Our target was a TOBE domain protein from Mycobacterium. The site on it consisted mostly of loops, with a little helix and strand, and the binder was a nanobody.

The target sequence, possibly one domain of the protein, was: MAGFIGSPAMNLFTLPLVDSAVSLGDWPVAVPREIAGAAGEVVVGVRPEHFEVGGLGVEMEVDVVEELGADAYLYGRITGSGKVIDAPIVARADGRNPPARGSRVRLHPEPGHVHFFGVDGRRLC

The nanobody started as: QVQLVESGGGLVQAGGSLRLSCAASGSPHYGSRHGWYRQAPGKQRELVAAITWTIPPAYADSVKGRFTLSRDNAKNTVYLQMNSLKPEDTAVYYCNVDGDAVYWGQGTQVTVSS

Predicted complex (target, then binder):
Amino acid sequence: MAGFIGSPAMNLFTLPLVDSAVSLGDWPVAVPREIAGAAGEVVVGVRPEHFEVGGLGVEMEVDVVEELGADAYLYGRITGSGKVIDAPIVARADGRNPPARGSRVRLHPEPGHVHFFGVDGRRLC
Amino acid sequence: QVQLVESGGGLVQAGGSLRLSCAASGSPHYGSRHGWYRQAPGKQRELVAAITWTIPPAYADSVKGRFTLSRDNAKNTVYLQMNSLKPEDTAVYYCNVDGDAVYWGQGTQVTVSS
Repeated sequence: MAGFIGSPAMNLFTLPLVDSAVSLGDWPVAVPREIAGAAGEVVVGVRPEHFEVGGLGVEMEVDVVEELGADAYLYGRITGSGKVIDAPIVARADGRNPPARGSRVRLHPEPGHVHFFGVDGRRLC
Repeated sequence: QVQLVESGGGLVQAGGSLRLSCAASGSPHYGSRHGWYRQAPGKQRELVAAITWTIPPAYADSVKGRFTLSRDNAKNTVYLQMNSLKPEDTAVYYCNVDGDAVYWGQGTQVTVSS
């Protein structure tokens, strides 16, 4: 895959779509009309700046914290859930009090900021 | 369009209970997620609990065992039963629906005194 220039690329998760239901970790995903009747797997995309830290979602072990003034970028690995894209997960956090390196955090998308793709890479909605 | 109206907030002593309601004025799409968020002064908002039509309720670790989210499909209403309340639960609680569009309620204040 060609690299991205600038901000980190979108995080991609291949997840089961069963009975019109999808979960990202323990965070229930709102399922758009366009995919509600599908079956199999779906790829869920979330940009780093659209994760919220805390509460529910996928668990991430923080390997690196890159502090960029008002923002920090967390780089790490998913723990407890399967990860099908072989790249570090990236999330933006508040730079004033970022999670510590080596800690575990939960990440979930901001409402309305989830993207859907087929396993073939085709944008679904 | 969907409009969300929260109710049931108030002042309660630690150890007490409150039940929040979020009534939707429209019928959200069946794939929609309903959630409760809270925001204390000076803090970032946090997701407390969420549910969809097909996925059972999920809870933040800070409230598991104390809070229960339920849905009355006939009334398009979700409820957040909050038991064993603590001062750290003090916040404005917001109902959220993420579906065809993202909707937020006006917020309802919950104050837990020690």

Nothing was measured in a lab: every structure was predicted, and every effect was judged by computation. Numbering ran sequentially along each chain, without an antibody scheme.

In the starting model, the binder's CDR1 loop lay along target residues Trp27 to Arg33, CDR2 met Ala21 and Pro28, and CDR3 reached Ala30, Arg33, Pro111 and Gly112. The framework added contacts around the target's Leu56, His108 and Pro111. A script made each new design by changing the best one so far, which I'll call the parent sequence.

Carrying D98L, the binder was predicted to bind far worse than the parent sequence. Its Asp98, in CDR3, had rested against the target's Ala30 and Pro111 and hydrogen-bonded to the backbone of Gly112. With leucine, the binder could not be placed with confidence. A leucine side chain cannot form that bond, which may explain the loss.

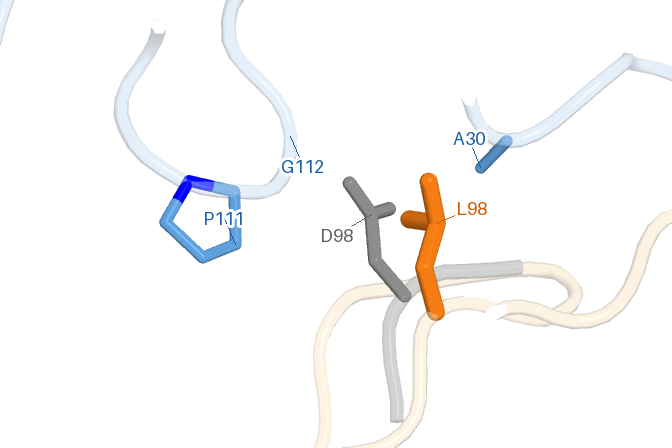
D98L is overlaid on the parent's pose near target Ala30, Pro111 and Gly112, with the old side chain gray, the new one orange and target residues blue. Here and below, any dashes link polar atoms that lie close in one sampled model; the text follows the consensus of the predictions, so the two can differ.

The N96V design's predicted grip on the target was far looser than before. Binder Asn96, also in CDR3, had leaned on the target's Pro111, and the valine version had no reliable pose. You might expect valine to suit a proline ring, so that contact alone did not explain the result.

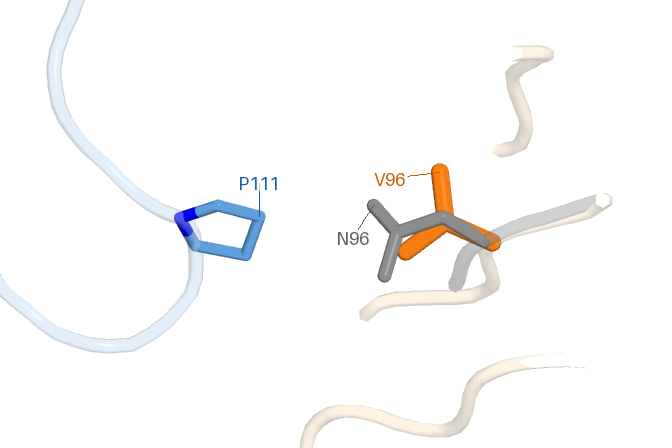
N96V is overlaid on the parent's pose beside target Pro111.

When D98G was introduced into the parent sequence, modelled binding declined sharply. Glycine removed the side chain that had touched target Ala30 and Pro111 and bonded to Gly112, and the binder's placement became uncertain. With both a greasy side chain and none at all faring badly, the missing carboxylate seemed the likely common cause.

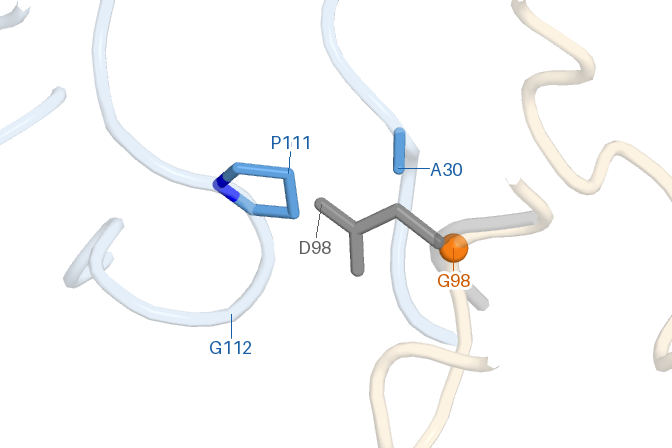
D98G is overlaid on the parent's pose near target Ala30, Pro111 and Gly112.

The R33V design brought a gain in predicted affinity. The binder's own Arg33, in CDR1, had lain across the target's Trp27, Pro28 and Ala30 without a salt bridge. Valine gave up Trp27 but kept the other two. A compact, nonpolar side chain probably suited this nonpolar patch better than a long, charged one. This design became the parent sequence.

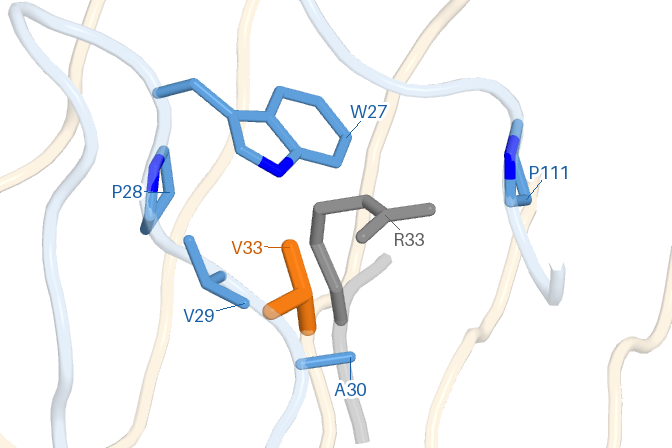
R33V is shown with target Trp27, Pro28, Val29, Ala30 and Pro111.

Computed affinity after D98L, now made in the new parent sequence, stood far below that parent's. Once more, a binder whose Asp98 had engaged target Ala30, Pro111 and Gly112 was left without a trustworthy pose. Valine in CDR1 evidently could not compensate.

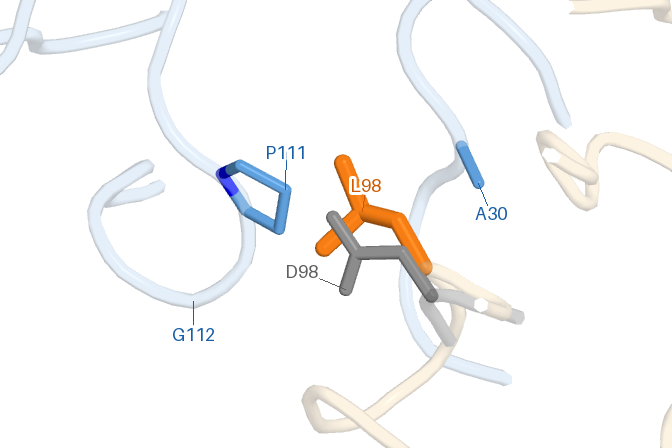
D98L is shown with target Ala30, Pro111 and Gly112.

When G31L/Y59L/D98I went into the binder, predicted affinity fell steeply. In CDR1, Gly31 had shared a backbone hydrogen bond with target Val31; in CDR2, Tyr59 had only grazed target Leu56; and Asp98 had bonded to target Gly112. No dependable complex emerged. Losing the carboxylate again was a plausible cause, but the three changes could not be separated.

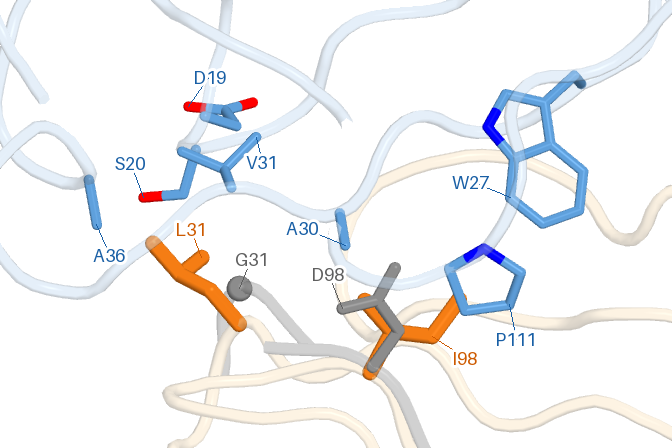
D98I and G31L are overlaid on the parent's pose, with target residues including Ala30, Val31 and Pro111.

With T54L, the binder was impaired in predicted binding relative to the parent sequence. Thr54, in CDR2, had just brushed the target's Asp19 and Ala21, whereas leucine pressed against Asp19. The closer contact put a hydrocarbon beside a charged group that prefers water, which was probably a poor trade.

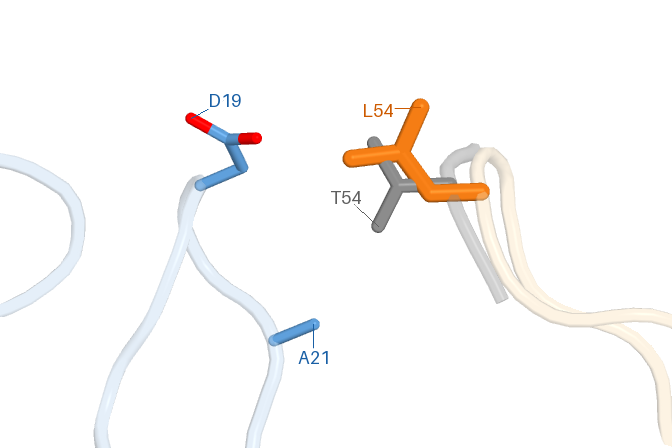
T54L is shown with target Asp19 and Ala21.

The D100K design's modelled hold on the target was much looser than the parent's. Asp100, in CDR3, had lain against the target's Arg33, forming a salt bridge with it and a hydrogen bond to its backbone, though it also sat near the like-charged Glu34. Lysine left the pose unresolved. Presumably, facing the arginine with a positive charge cost more than any attraction to the glutamate returned.

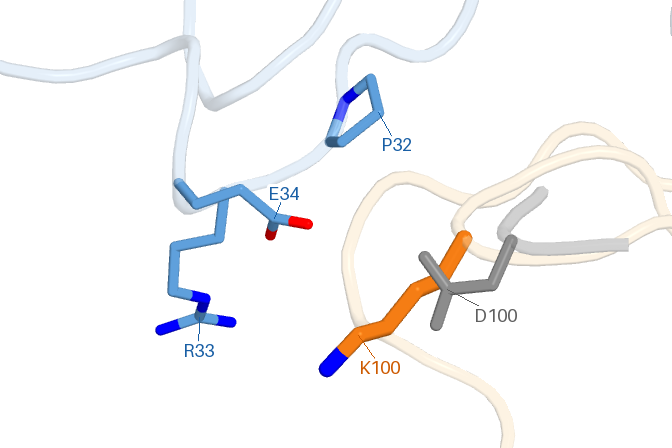
D100K is shown with target Pro32, Arg33 and Glu34.

When H29D/I55Y/V102T was introduced into the parent sequence, predicted binding declined. In CDR1, His29 had bonded to the backbone of target Val31 and touched Pro32 and Arg33; aspartate traded those contacts for a salt bridge to that arginine. In CDR2, Ile55 had met target Ala21 and Pro28, while tyrosine met Ala21, Val22 and Ser23. In CDR3, position 102 stayed on target Pro111, and binder Asn96 settled back against that ring. The new contacts apparently did not repay the lost ones, though no single change could be blamed.

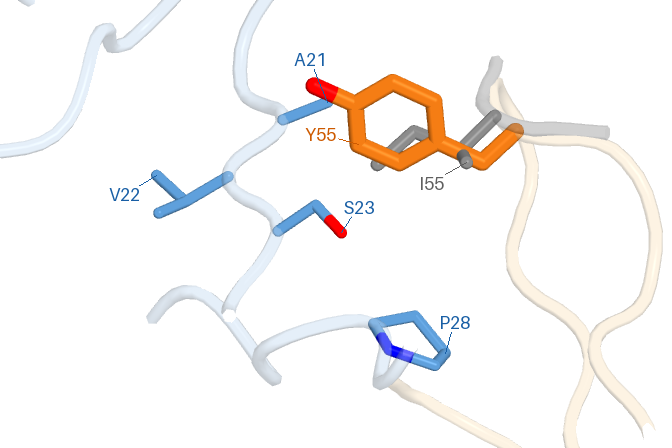
I55Y is shown with target Ala21, Val22, Ser23 and Pro28.

The V33L/T52W/V102Q design gave a large loss of predicted affinity. Binder Val33 had covered target Pro28 and Ala30, Thr52 in CDR2 had also touched Pro28, and Val102 had sat on Pro111. All three replacements were larger, so crowding was a reasonable guess, but there was no convincing pose to check it against.

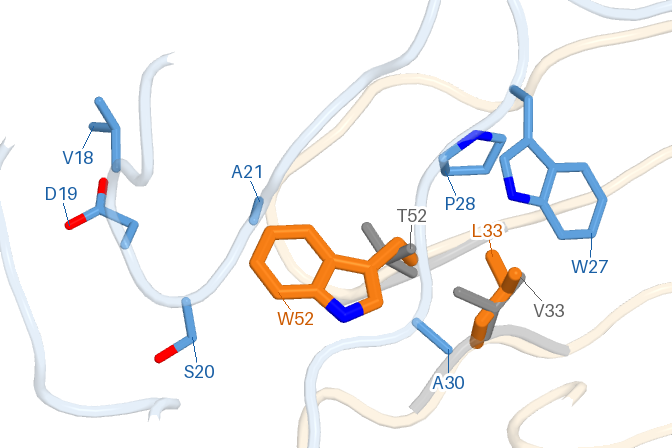
T52W and V33L are overlaid on the parent's pose, with target residues including Trp27, Pro28 and Ala30.

Expected affinity after H29G/T52I/N96D stood far below that of the parent sequence. Glycine removed the histidine that had engaged target Val31, Pro32 and Arg33. Isoleucine added bulk beside target Pro28, and aspartate put a charge where Asn96 had only skimmed target Pro111. The binder's position became doubtful, and any of these changes might have contributed.

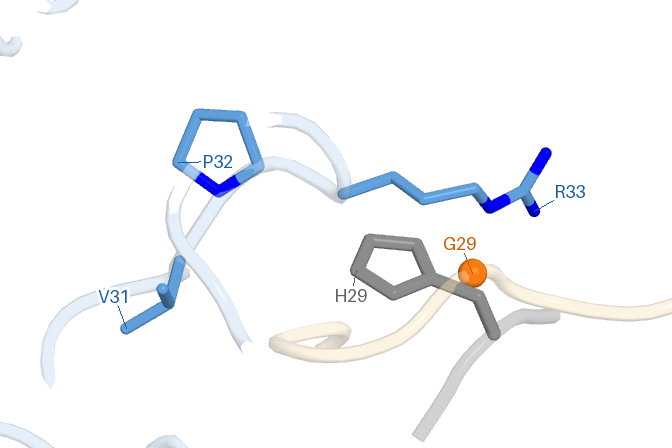
H29G is overlaid on the parent's pose near target Val31, Pro32 and Arg33.

When D100R was put into the binder, computed affinity fell heavily. The aspartate that had paired with target Arg33 became an arginine itself, and no reliable arrangement was found. As with lysine, the likely trouble was a salt bridge exchanged for repulsion.

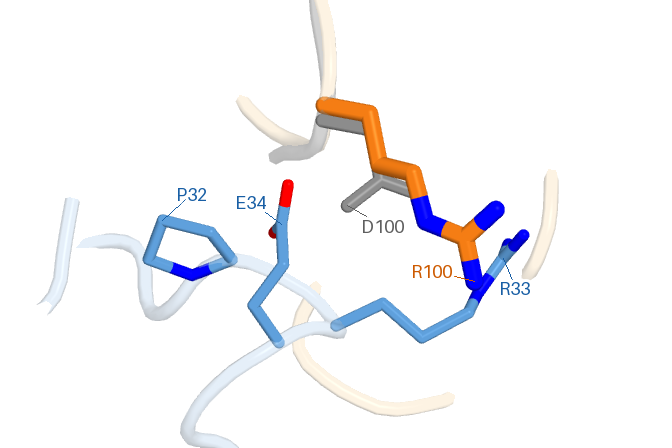
D100R is overlaid on the parent's pose near target Pro32, Arg33 and Glu34.

Carrying Y59R/G99L/D100G, the binder was severely impaired in modelled binding compared with the parent sequence. Tyr59 had made only glancing contact with target Leu56, as had Gly99 in CDR3 with target Ala30 and Pro32, while Asp100 had held target Arg33. The design could not be confidently placed. Losing that salt bridge fitted the earlier results, although replacing a flexible glycine might also have disturbed the loop.

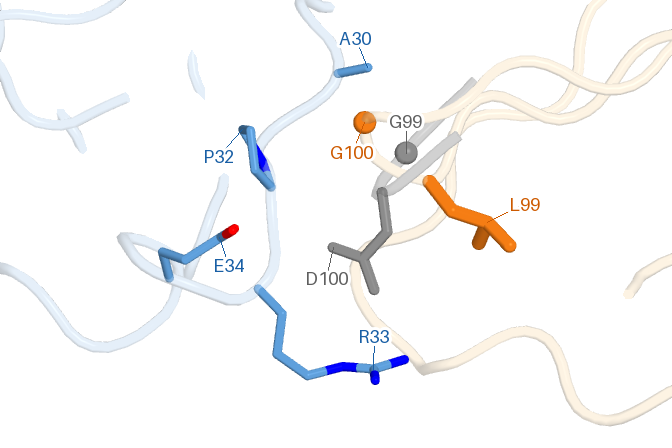
D100G and G99L are overlaid on the parent's pose near target Ala30, Pro32, Arg33 and Glu34.

The T52S/I55R/D98E design produced a gain in predicted affinity. Serine kept threonine's contact with target Pro28. Arg55 also stayed on Pro28, but exchanged isoleucine's contact with Ala21 for target Asp26, making a salt bridge and a hydrogen bond to its backbone. Glu98 preserved aspartate's contacts with target Ala30, Pro111 and Gly112.

Elsewhere, binder Ala50 shifted from target Pro28 to Trp27, binder Thr54 settled against target Ala21, and binder Asp61 lost a backbone hydrogen bond with target Gly55. The new charge pair was an appealing explanation, but no design isolated it. All three changes joined R33V in the parent sequence.

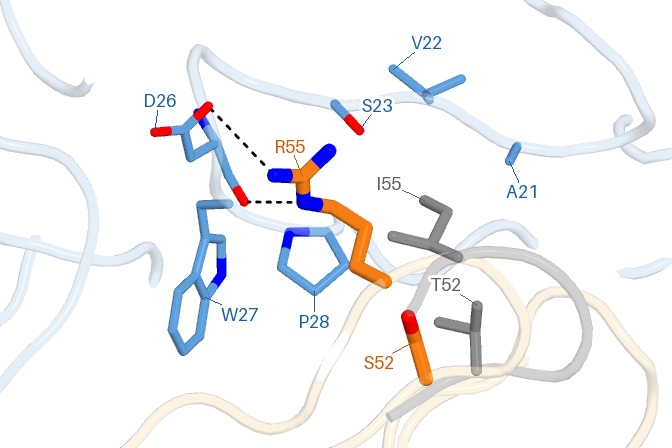
I55R and T52S are shown with target residues including Ala21, Asp26, Trp27 and Pro28.

Predicted affinity after A58V stood about level with that of the parent sequence. Ala58, in CDR2, had scarcely reached target Leu56. Valine rested on target Trp27, and binder Arg55 picked up a hydrogen bond to target Ser23. These extra contacts brought no clear benefit, and the change was not kept.

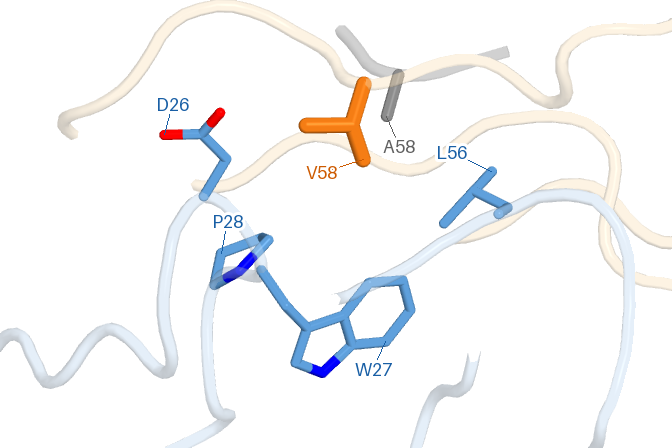
A58V is shown with target Asp26, Trp27, Pro28 and Leu56.

When A50P/R55Y/D100F went into the binder, expected affinity dropped a long way. Proline, which restricts the backbone, replaced the CDR2 alanine lying on target Trp27. The two aromatic residues removed the charges that had paired with target Asp26 and Arg33. No credible pose remained, perhaps because both salt bridges went at once, though the proline could have mattered too.

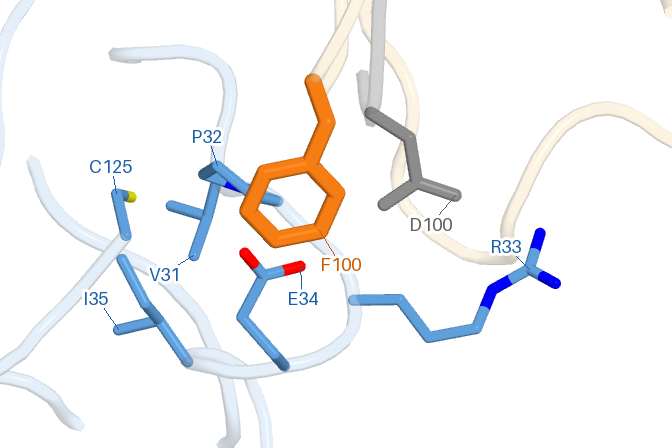
D100F is overlaid on the parent's pose, with target residues including Pro32, Arg33 and Glu34.

The G31L design's computed grip was far looser than that of the parent sequence. Binder Gly31 had bonded backbone to backbone with target Val31. Leucine touched Val31 and Ala36 on the target, but that bond was gone. Nearby, binder His29 lost its bond to Val31 and its contact with Pro32, and binder Tyr30 left target Ser20. The added side chain seemed to have pried CDR1 away.

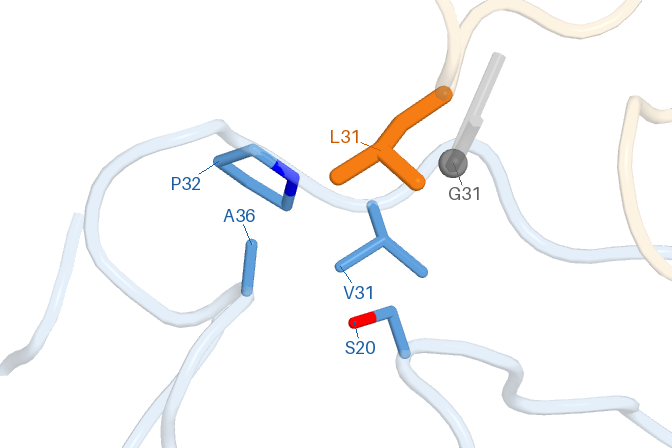
G31L is shown with target Ser20, Val31, Pro32 and Ala36.

The best design overall therefore carried R33V/T52S/I55R/D98E. It was predicted to bind far better than the starting nanobody, with moderate confidence in the modelled interface.

Its sequence was: QVQLVESGGGLVQAGGSLRLSCAASGSPHYGSVHGWYRQAPGKQRELVAAISWTRPPAYADSVKGRFTLSRDNAKNTVYLQMNSLKPEDTAVYYCNVEGDAVYWGQGTQVTVSS

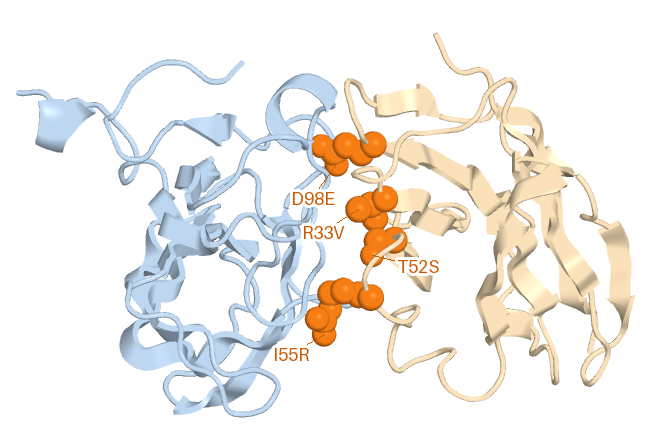
The whole final complex is shown with the target pale blue, the binder pale orange and the side chains that differ from the start as orange spheres.

So what did this target want from a binder? The predictions favored two acidic residues in CDR3: aspartate or glutamate at 98, reaching the backbone of target Gly112, and aspartate at 100, paired with target Arg33. In CDR1, they favored glycine at 31, close against the backbone of target Val31, and a compact, nonpolar valine at 33 over target Pro28 and Ala30. The best design also retained His29 and Asn96, with Val102 resting on target Pro111. In CDR2, a small residue at 52 and an arginine at 55 facing target Asp26 were favored, though only as part of a combined change.

The predictions argued against removing either CDR3 carboxylate, putting a positive charge at 100, adding bulk at 31, or placing valine at 96 or leucine at 54. On this surface, they favored matched charges and preserved hydrogen bonds to the target's backbone over simply adding hydrophobic contact.